The target was the CRISPR system Cms protein Csm2 from Enterococcus italicus.

Target sequence: MELAKTKTGEMIDLNFARKVVEENKRVKDNRGRQEIVLFNGLTTSKLRNLLELINHVYTKVYNSDDTTLSEDVRDELEYLKVKFAYESGREPAVRTFIEKTYVDKLVDVVLKKNTKKIFLDYCKYFEALVAYAKFYRMGD

Starting nanobody, numbered sequentially rather than by an antibody scheme: EVQLVESGGGLVQPGRSLTLSCAASGFTGSNALSGWYRQAPGKQRELVAAIFYAVTTTADSVKGRFTISRDNAKNSIYLQMNSLRPEDTALYYCAAVNLRGLEDYWGQGTQVTVSS

The two are predicted to dock like this:
Amino acid sequence: MELAKTKTGEMIDLNFARKVVEENKRVKDNRGRQEIVLFNGLTTSKLRNLLELINHVYTKVYNSDDTTLSEDVRDELEYLKVKFAYESGREPAVRTFIEKTYVDKLVDVVLKKNTKKIFLDYCKYFEALVAYAKFYRMGD
Amino acid sequence: EVQLVESGGGLVQPGRSLTLSCAASGFTGSNALSGWYRQAPGKQRELVAAIFYAVTTTADSVKGRFTISRDNAKNSIYLQMNSLRPEDTALYYCAAVNLRGLEDYWGQGTQVTVSS
């Protein structure tokens, strides 16, 4: 998986997905019970909503034999950036998530490289973020 | 339907080793994020280790002693527990997340008791 590097040169990969979720995890004491808070209050419902934004495009690309992205797929990716901006404006926790994980900026990387492989790697990265966020809260 | 079945728990002396296994069914076509939680009497369930593809997580309390691994051909994950201590005594649960629906799954648990 070779999506992009951060400003400090760190590769954005599955290990980065683990690290960024862990770095944005805090333990809150609720009446003696320890609870996990992610990205300043990001809920599982919000994570599911963000994941749904790419699921329609994922199915089209996954089932395609093409090694590049169709115009329809590229148009949907441009609109995905608009949807991310909308959600960031509505919800501070979503804004924190998007800013810390680069999921909006990575859409530009996918569009520039224009390959099925890079898009599927982006989806895998996004799924990793959601999976870690869910898994780390299973103990609650 | 996903099912997780743990095995390998038991009574062992301090300093000994034990290997837990978790066999999964129903994970068609996915590399689910899976791992182990444990719950000692009177305590909350706590993360022990996790694996997603080749990326692993290990709780600080067991780092260097426990190792998680996956065998995709057998659809199983393993927890190698070395240098066991009495404080590792707990009910150990296999856990997994299905990415498609954000569903979580638990095994029934396997007891590990570390005692003289």

All structures and effects on binding described here were computed and have yet to be confirmed by experiment.

The first candidate carried Y53->Q in CDR2, where the tyrosine had rested against target L14 and K124. It ranked level with the starting design, which remained the template, the best design so far and the basis for further mutations. The glutamine kept the contact with L14 but not K124, suggesting that the aromatic ring was dispensable.

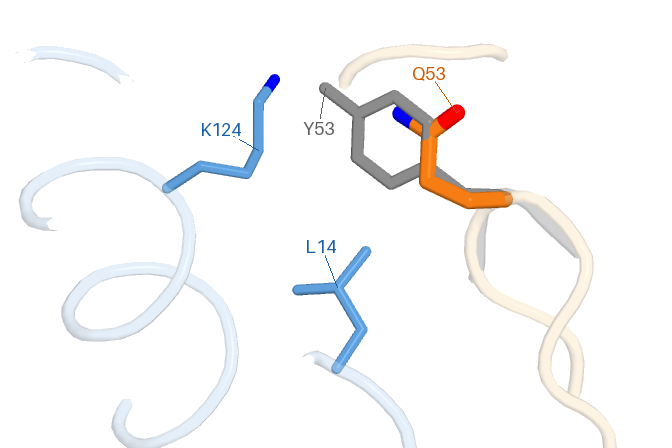
Y53->Q beside target L14 and K124, with the old side chain in gray, the new one in orange and target residues in blue. Here and below, any dashes link polar atoms that lie close in one sampled model; some don't hold up in repeat predictions, and the text doesn't count them.

The second candidate combined N31->D in CDR1 with G101->T and L102->Q in CDR3. N31 had no stable contact, G101 grazed target R48, and L102 lay against R48 and V130. Together the mutations were predicted to impair binding and were dropped. Q102 met target L51 and hydrogen-bonded to the R48 backbone, while D31 and T101 made no lasting contact. Elsewhere, packing against target Y132, F135 and Y136 was reduced, which may have outweighed the gains.

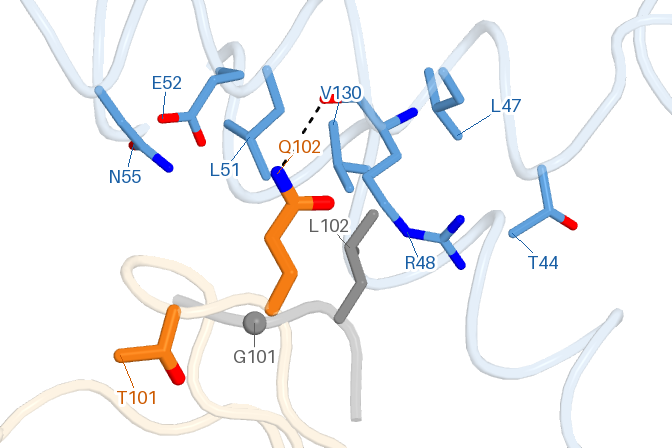
L102->Q and G101->T, with target residues including R48, L51 and V130.

Next, Y53->A was joined by L102->M and D104->E. The original side chains touched target L14 and K124, R48 and V130, and K134 and M138, respectively. This candidate scored far below the template. M102 reached further across the target and E104 formed a salt bridge with K134, but A53 hardly reached L14, and framework Q44 lost its packing against target R33 and Q34. The new CDR3 contacts apparently did not compensate, although no single mutation could be blamed.

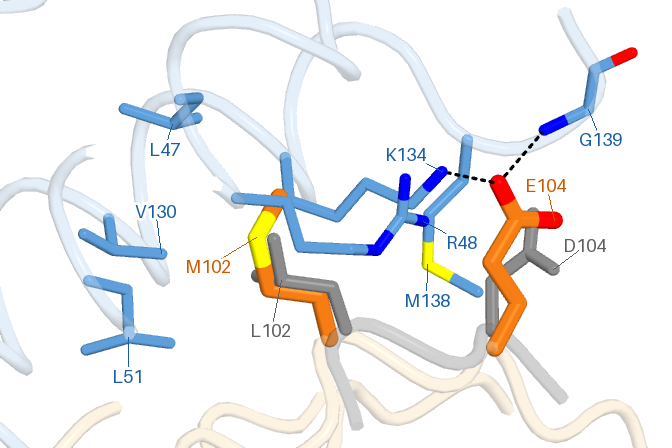
L102->M and D104->E, with target residues including R48, L51, V130, K134 and M138.

The fourth candidate introduced T56->F, A95->W and L102->D. T56 in CDR2 had brushed target R18, the small A95 in CDR3 sat against F135 and M138, and L102 contacted R48 and V130. The combination ranked worse. The nanobody shifted on the target, with W95 against K134 and M138, and framework Y37 lost its packing and hydrogen bond to target F135. F56 and D102 made only marginal contact. One plausible explanation was that tryptophan could not fit the space occupied by alanine.

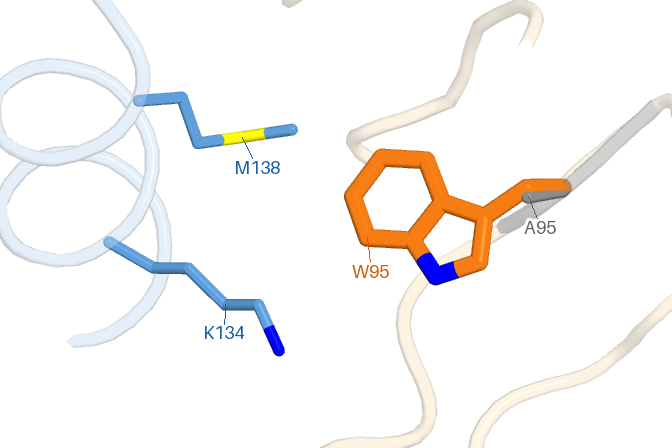
A95->W with target K134 and M138, the old binder superimposed on the new pose.

F52->L was tested alone, at a CDR2 position where phenylalanine lay against target A128 and Y132. Predicted affinity was slightly higher, and this candidate became the template. Leucine touched the same residues, so the contacts did not explain the gain, though a smaller, more flexible hydrophobic group may have fitted this helical surface more easily.

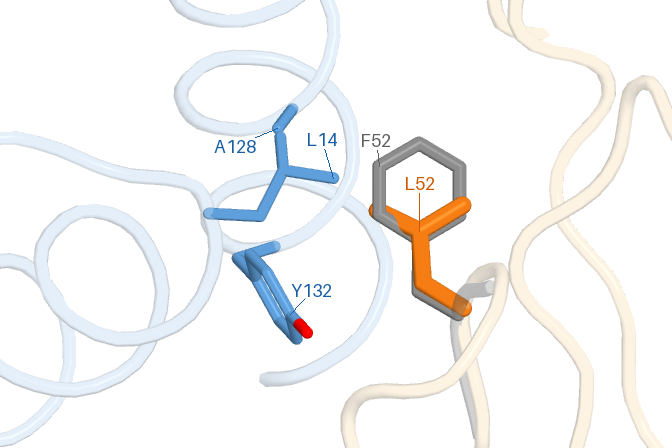
F52->L with target L14, A128 and Y132.

On the L52 template, A95->F, L102->F and D104->S were made together. A95 had contacted target F135 and M138, L102 had contacted R48 and V130, and D104 lay against K134 and M138. The set was expected to hurt binding severely. Each new residue kept those partners, and F102 added target T44, L47 and L51. However, binder Y37 lost its hydrogen bonds to the backbone of target F135 and Y136, suggesting that added bulk had disturbed the seating of the framework.

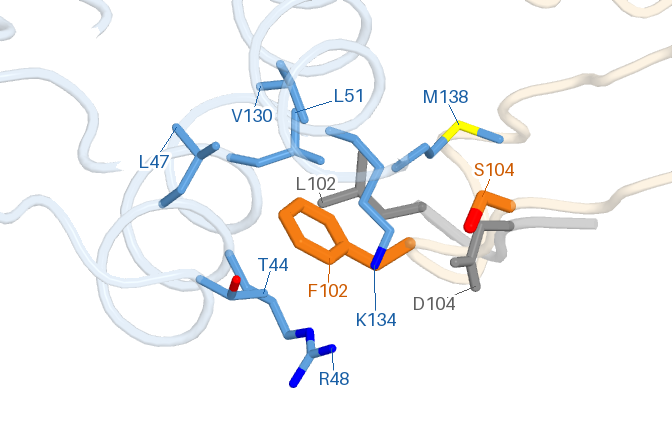
L102->F and D104->S, with target residues including T44, R48, L51, K134 and M138.

The seventh candidate comprised V55->Q, A96->F and L102->E. V55 in CDR2 had nestled against target L14, N15 and R18, A96 skimmed F135 and M138, and L102 met R48 and V130. It scored below the template. E102 formed a salt bridge with R48, but Q55 lost R18, F96 scarcely reached M138, and binder T57 no longer engaged target Y136. A loosening of CDR2 may have cost more than the charge pair returned.

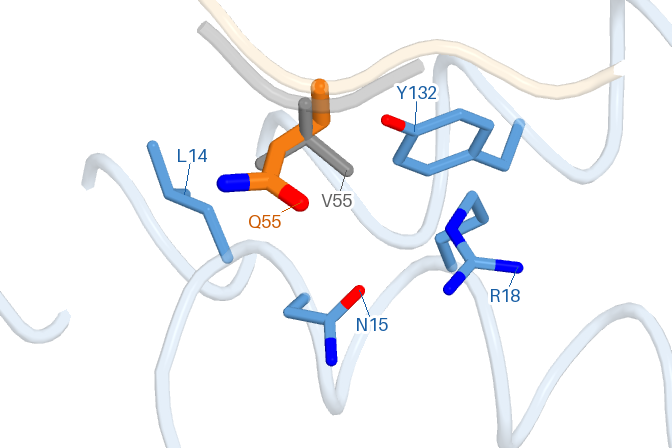
V55->Q with target L14, N15, R18 and Y132.

Aromatic side chains were then introduced through V55->W, T56->Y and A96->F. Of the residues replaced, only V55 was well engaged, at target L14, N15 and R18, while T56 lightly touched R18 and A96 bordered F135 and M138. Predicted affinity was much lower. W55 retained only N15, neither Y56 nor F96 found a stable partner, and binder Y37 lost its hydrogen bond to target Y136. The rings seemed to add volume without matching the surface.

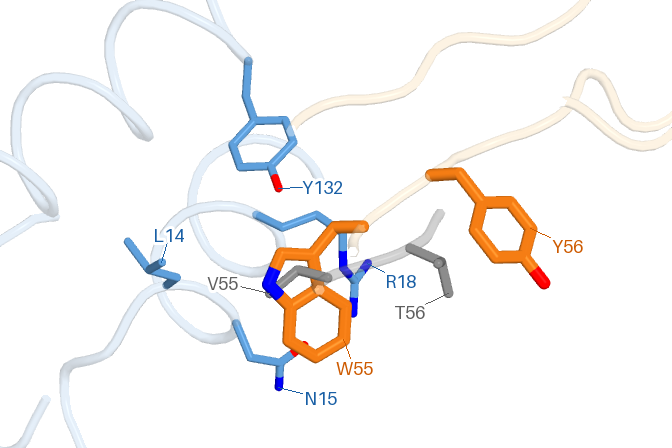
V55->W and T56->Y with target L14, N15, R18 and Y132.

The ninth candidate carried L33->Y, A96->V and D104->W. L33 in CDR1 had sat among target A131, Y132 and F135, A96 at the edge of F135 and M138, and D104 against K134 and M138. It ranked far worse than the template. No reliable binding arrangement was obtained, so new contacts could not be assigned. Crowding around target F135 was a possible cause, but one without a structure to support it.

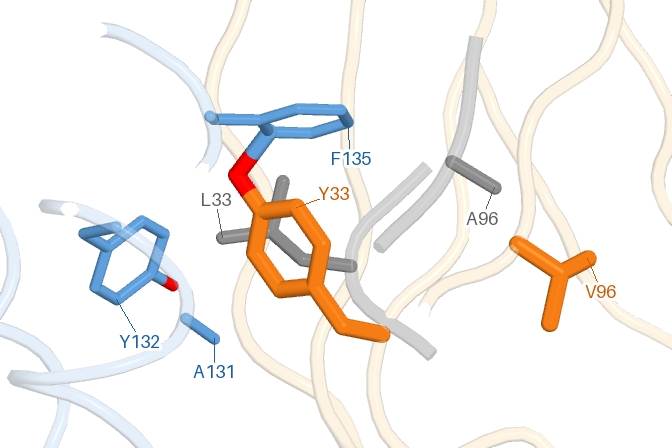
L33->Y and A96->V with target A131, Y132 and F135.

In CDR3, V97->I, G101->T and D104->E were combined. V97 had touched target K134, F135 and M138, the G101 backbone hydrogen-bonded to R48, and D104 lay against K134 and M138. Predicted binding was essentially unchanged, and the template was kept. These interactions all persisted, and E104 added a salt bridge to K134. Such a pair may contribute little at a surface, where water competes for both charges.

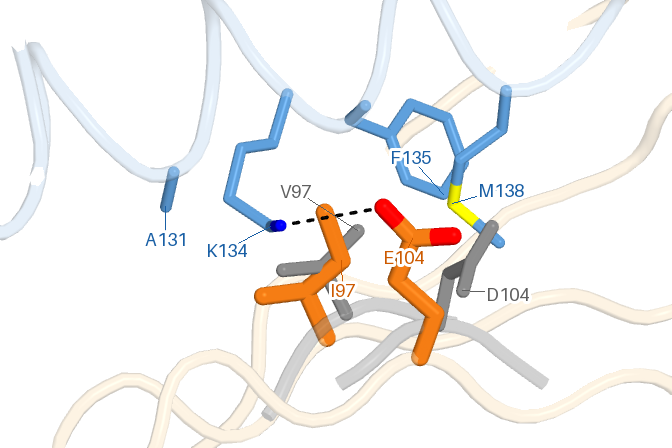
V97->I and D104->E with target A131, K134, F135 and M138.

The single mutation L102->T replaced the leucine lying against target R48 and V130. It scored about the same as the template and was not retained. T102 gave up that packing and bonded through its backbone to target K134. Binder R100 gained a hydrogen bond to target Y58, while G101 lost its bond to R48. The leucine's hydrophobic contacts thus appeared exchangeable for polar ones.

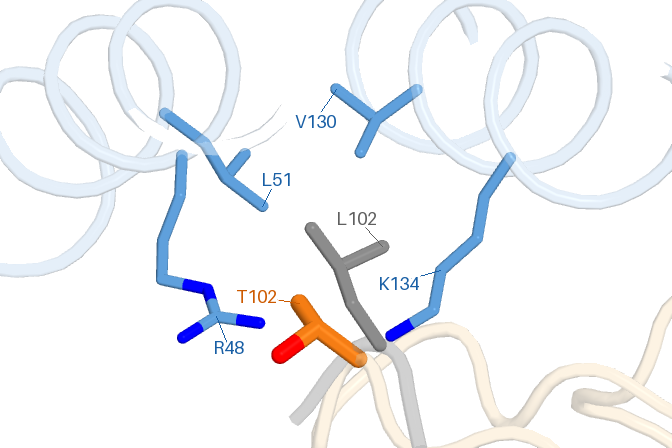
L102->T with target R48, L51, V130 and K134.

The twelfth candidate paired N31->D and G101->T with D104->G. N31 had no regular partner, G101 made its backbone bond to target R48, and D104 contacted K134 and M138. The set was expected neither to help nor to hurt, leaving the template in place. D31 stayed unengaged, and T101 and G104 made only glancing contacts. That the side chain at 104 could be removed suggested it had contributed little.

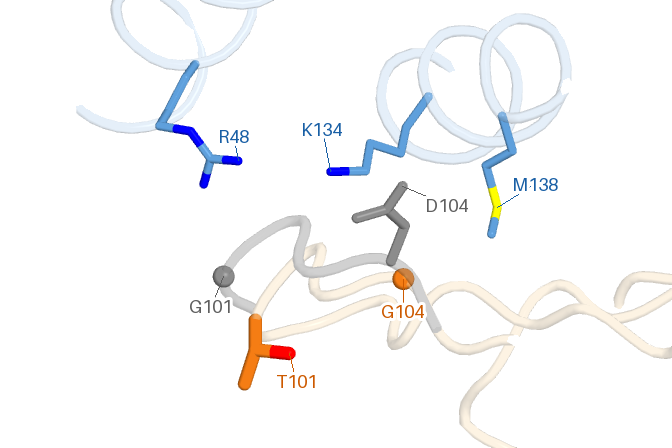
D104->G and G101->T with target R48, K134 and M138.

A54->S, L102->Q and D104->G followed. A54 in CDR2 had no persistent contact, whereas L102 touched target R48 and V130 and D104 touched K134 and M138. This combination was predicted to improve binding, and all three mutations entered the template. Q102 lay against target L51, V130 and A131, hydrogen-bonded to the backbone of E127 and A131, and bonded through its own backbone to K134. S54 remained free and G104 was barely in contact. An amide suits such a site because it can both donate and accept hydrogen bonds. Since the same glutamine had faced R48 in the second candidate, its value probably depended on its surroundings, perhaps including the flexibility of G104.

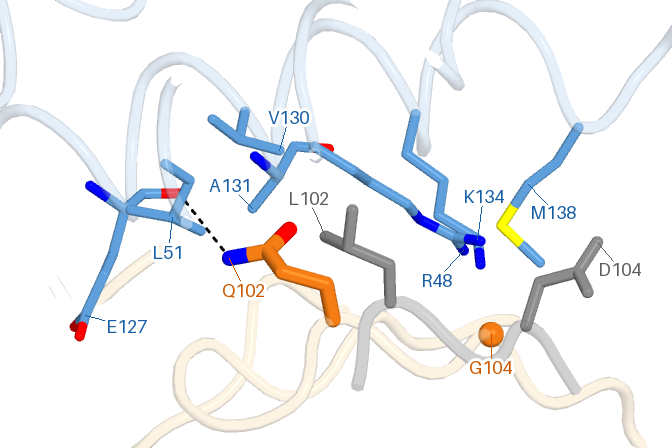
L102->Q and D104->G, with target residues including L51, E127, V130, A131 and K134.

The updated template received S30->K, Y53->D and T56->L. S30 in CDR1 had no steady partner, Y53 rested on target L14 and K124, and T56 grazed R18. The candidate scored slightly above the template and replaced it. D53 kept the L14 contact and formed a salt bridge with K124, which binder L99 now also touched, while K30 and L56 gained no contacts. Charge complementarity was a reasonable explanation, given that neutral glutamine at 53 had made no difference, but the aspartate was not tested alone.

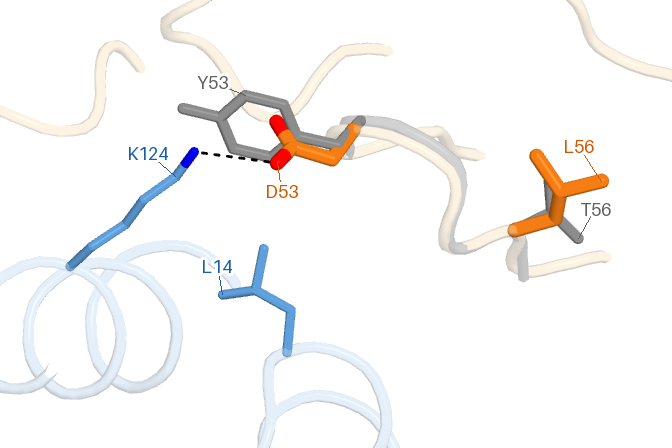
Y53->D and T56->L with target L14 and K124.

V97->I was then examined by itself, the valine now contacting target A131, K134 and F135. The ranking hardly moved, and valine was kept. Isoleucine additionally reached target M138, while binder L52 lost contact with target A128. The site seemed to accept an extra carbon without rewarding it.

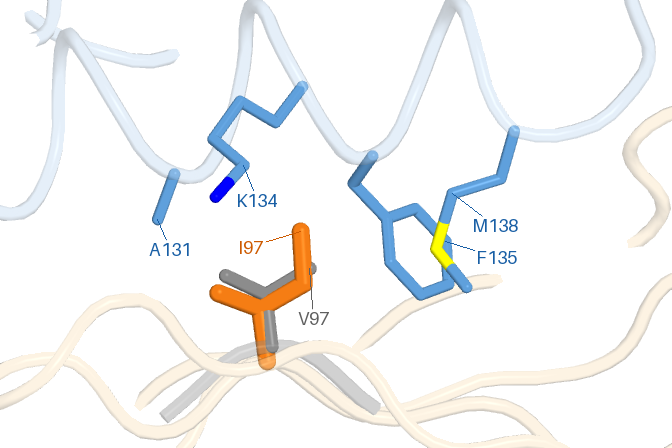
V97->I with target A131, K134, F135 and M138.

Another candidate combined G29->L, V97->I and G104->E. G29 in CDR1 had no stable contact, V97 lay against target A131, K134 and F135, and G104 only skirted K134 and M138. Predicted affinity was similar to that of the template, which stood. L29 found no partner, I97 reached M138, and E104 formed a salt bridge with K134. Binder Q102, however, lost its hydrogen bond to target A131, and other packing was lost too, so gains and losses may have cancelled.

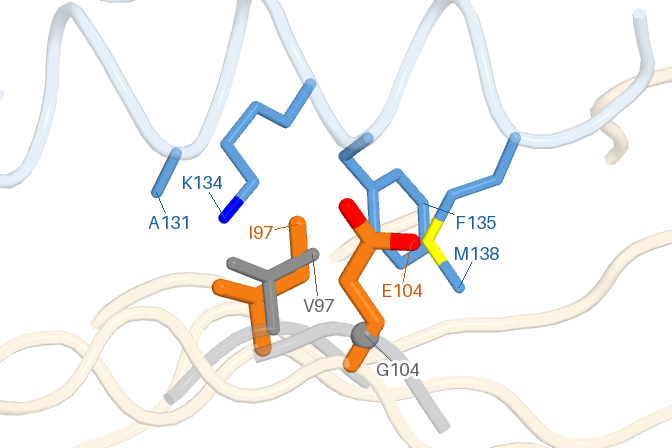
V97->I and G104->E with target A131, K134, F135 and M138.

The mutations N31->D, T58->Y and E103->D spanned all three CDRs. Neither N31 nor T58 had engaged the target consistently, and E103 only brushed target K134. The candidate ranked alongside the template and was not adopted. The replacements were no more involved than the originals, which probably accounted for the lack of effect.

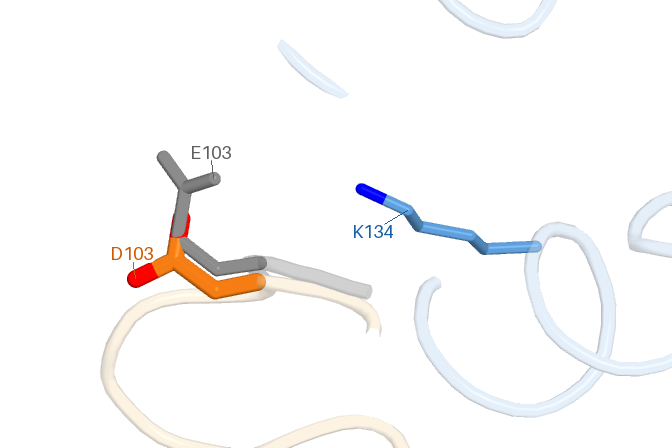
E103->D beside target K134.

V55->T placed a hydroxyl on a side chain that had contacted target L14, N15 and R18. No appreciable change in binding was predicted, and the template was retained. T55 kept N15 and R18 but lost L14. The backbone of binder L56 gained a hydrogen bond to R18, while D53 lost its salt bridge to target K124, implying that this bridge was either modest in value or offset by the new bond.

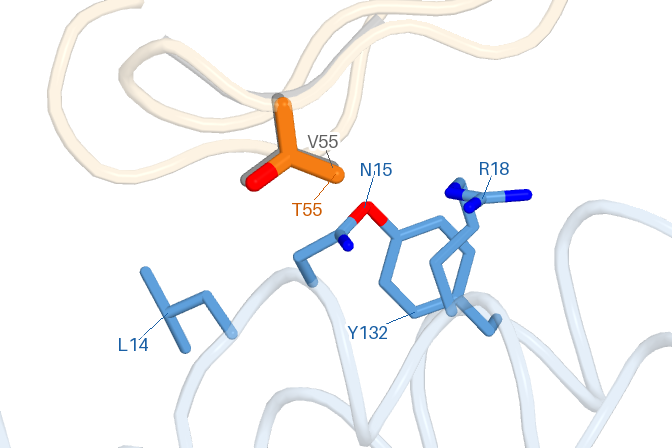
V55->T with target L14, N15, R18 and Y132.

The best design overall was the fourteenth candidate, carrying S30->K, F52->L, Y53->D, A54->S, T56->L, L102->Q and D104->G. It ranked far better than the starting nanobody, and its interface was predicted with confidence.

Final sequence: EVQLVESGGGLVQPGRSLTLSCAASGFTGKNALSGWYRQAPGKQRELVAAILDSVLTTADSVKGRFTISRDNAKNSIYLQMNSLRPEDTALYYCAAVNLRGQEGYWGQGTQVTVSS

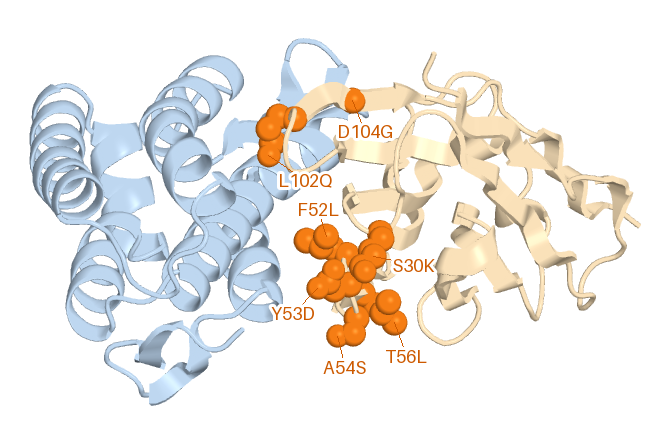
The final complex, with the target in pale blue, the binder in pale orange and side chains differing from the start as orange spheres.

Taken together, the predictions favored a binder that preserved a close, largely hydrophobic fit around target A131, Y132, F135, Y136 and M138. Binder L33, A50, A95 and V97 covered this patch together with framework Y37, L47 and W106. Hydrogen bonds ran from Y37 to the backbone of target F135 and Y136, from T57 to target Y136, and from Q44 to the backbone of target Q34. In CDR2, leucine was slightly preferred to phenylalanine at 52, the only gain traced to a single mutation, and a compact valine or threonine suited 55. Within combinations, the predictions favored aspartate at 53, opposite target K124, and glutamine at 102, bonding to the backbone of target E127 and A131, with glycine at 104. Binder L99 and R100 also engaged target E127, the arginine through a salt bridge.

The predictions disfavored combinations that placed aromatic residues at binder positions 33, 55, 56, 95 or 96, several of which disrupted the hydrogen bonds of Y37, although none of these mutations was isolated. Candidates that added salt bridges to target R48 or K134 showed no net predicted benefit, so a new contact was worth judging only alongside what the rest of the interface gave up.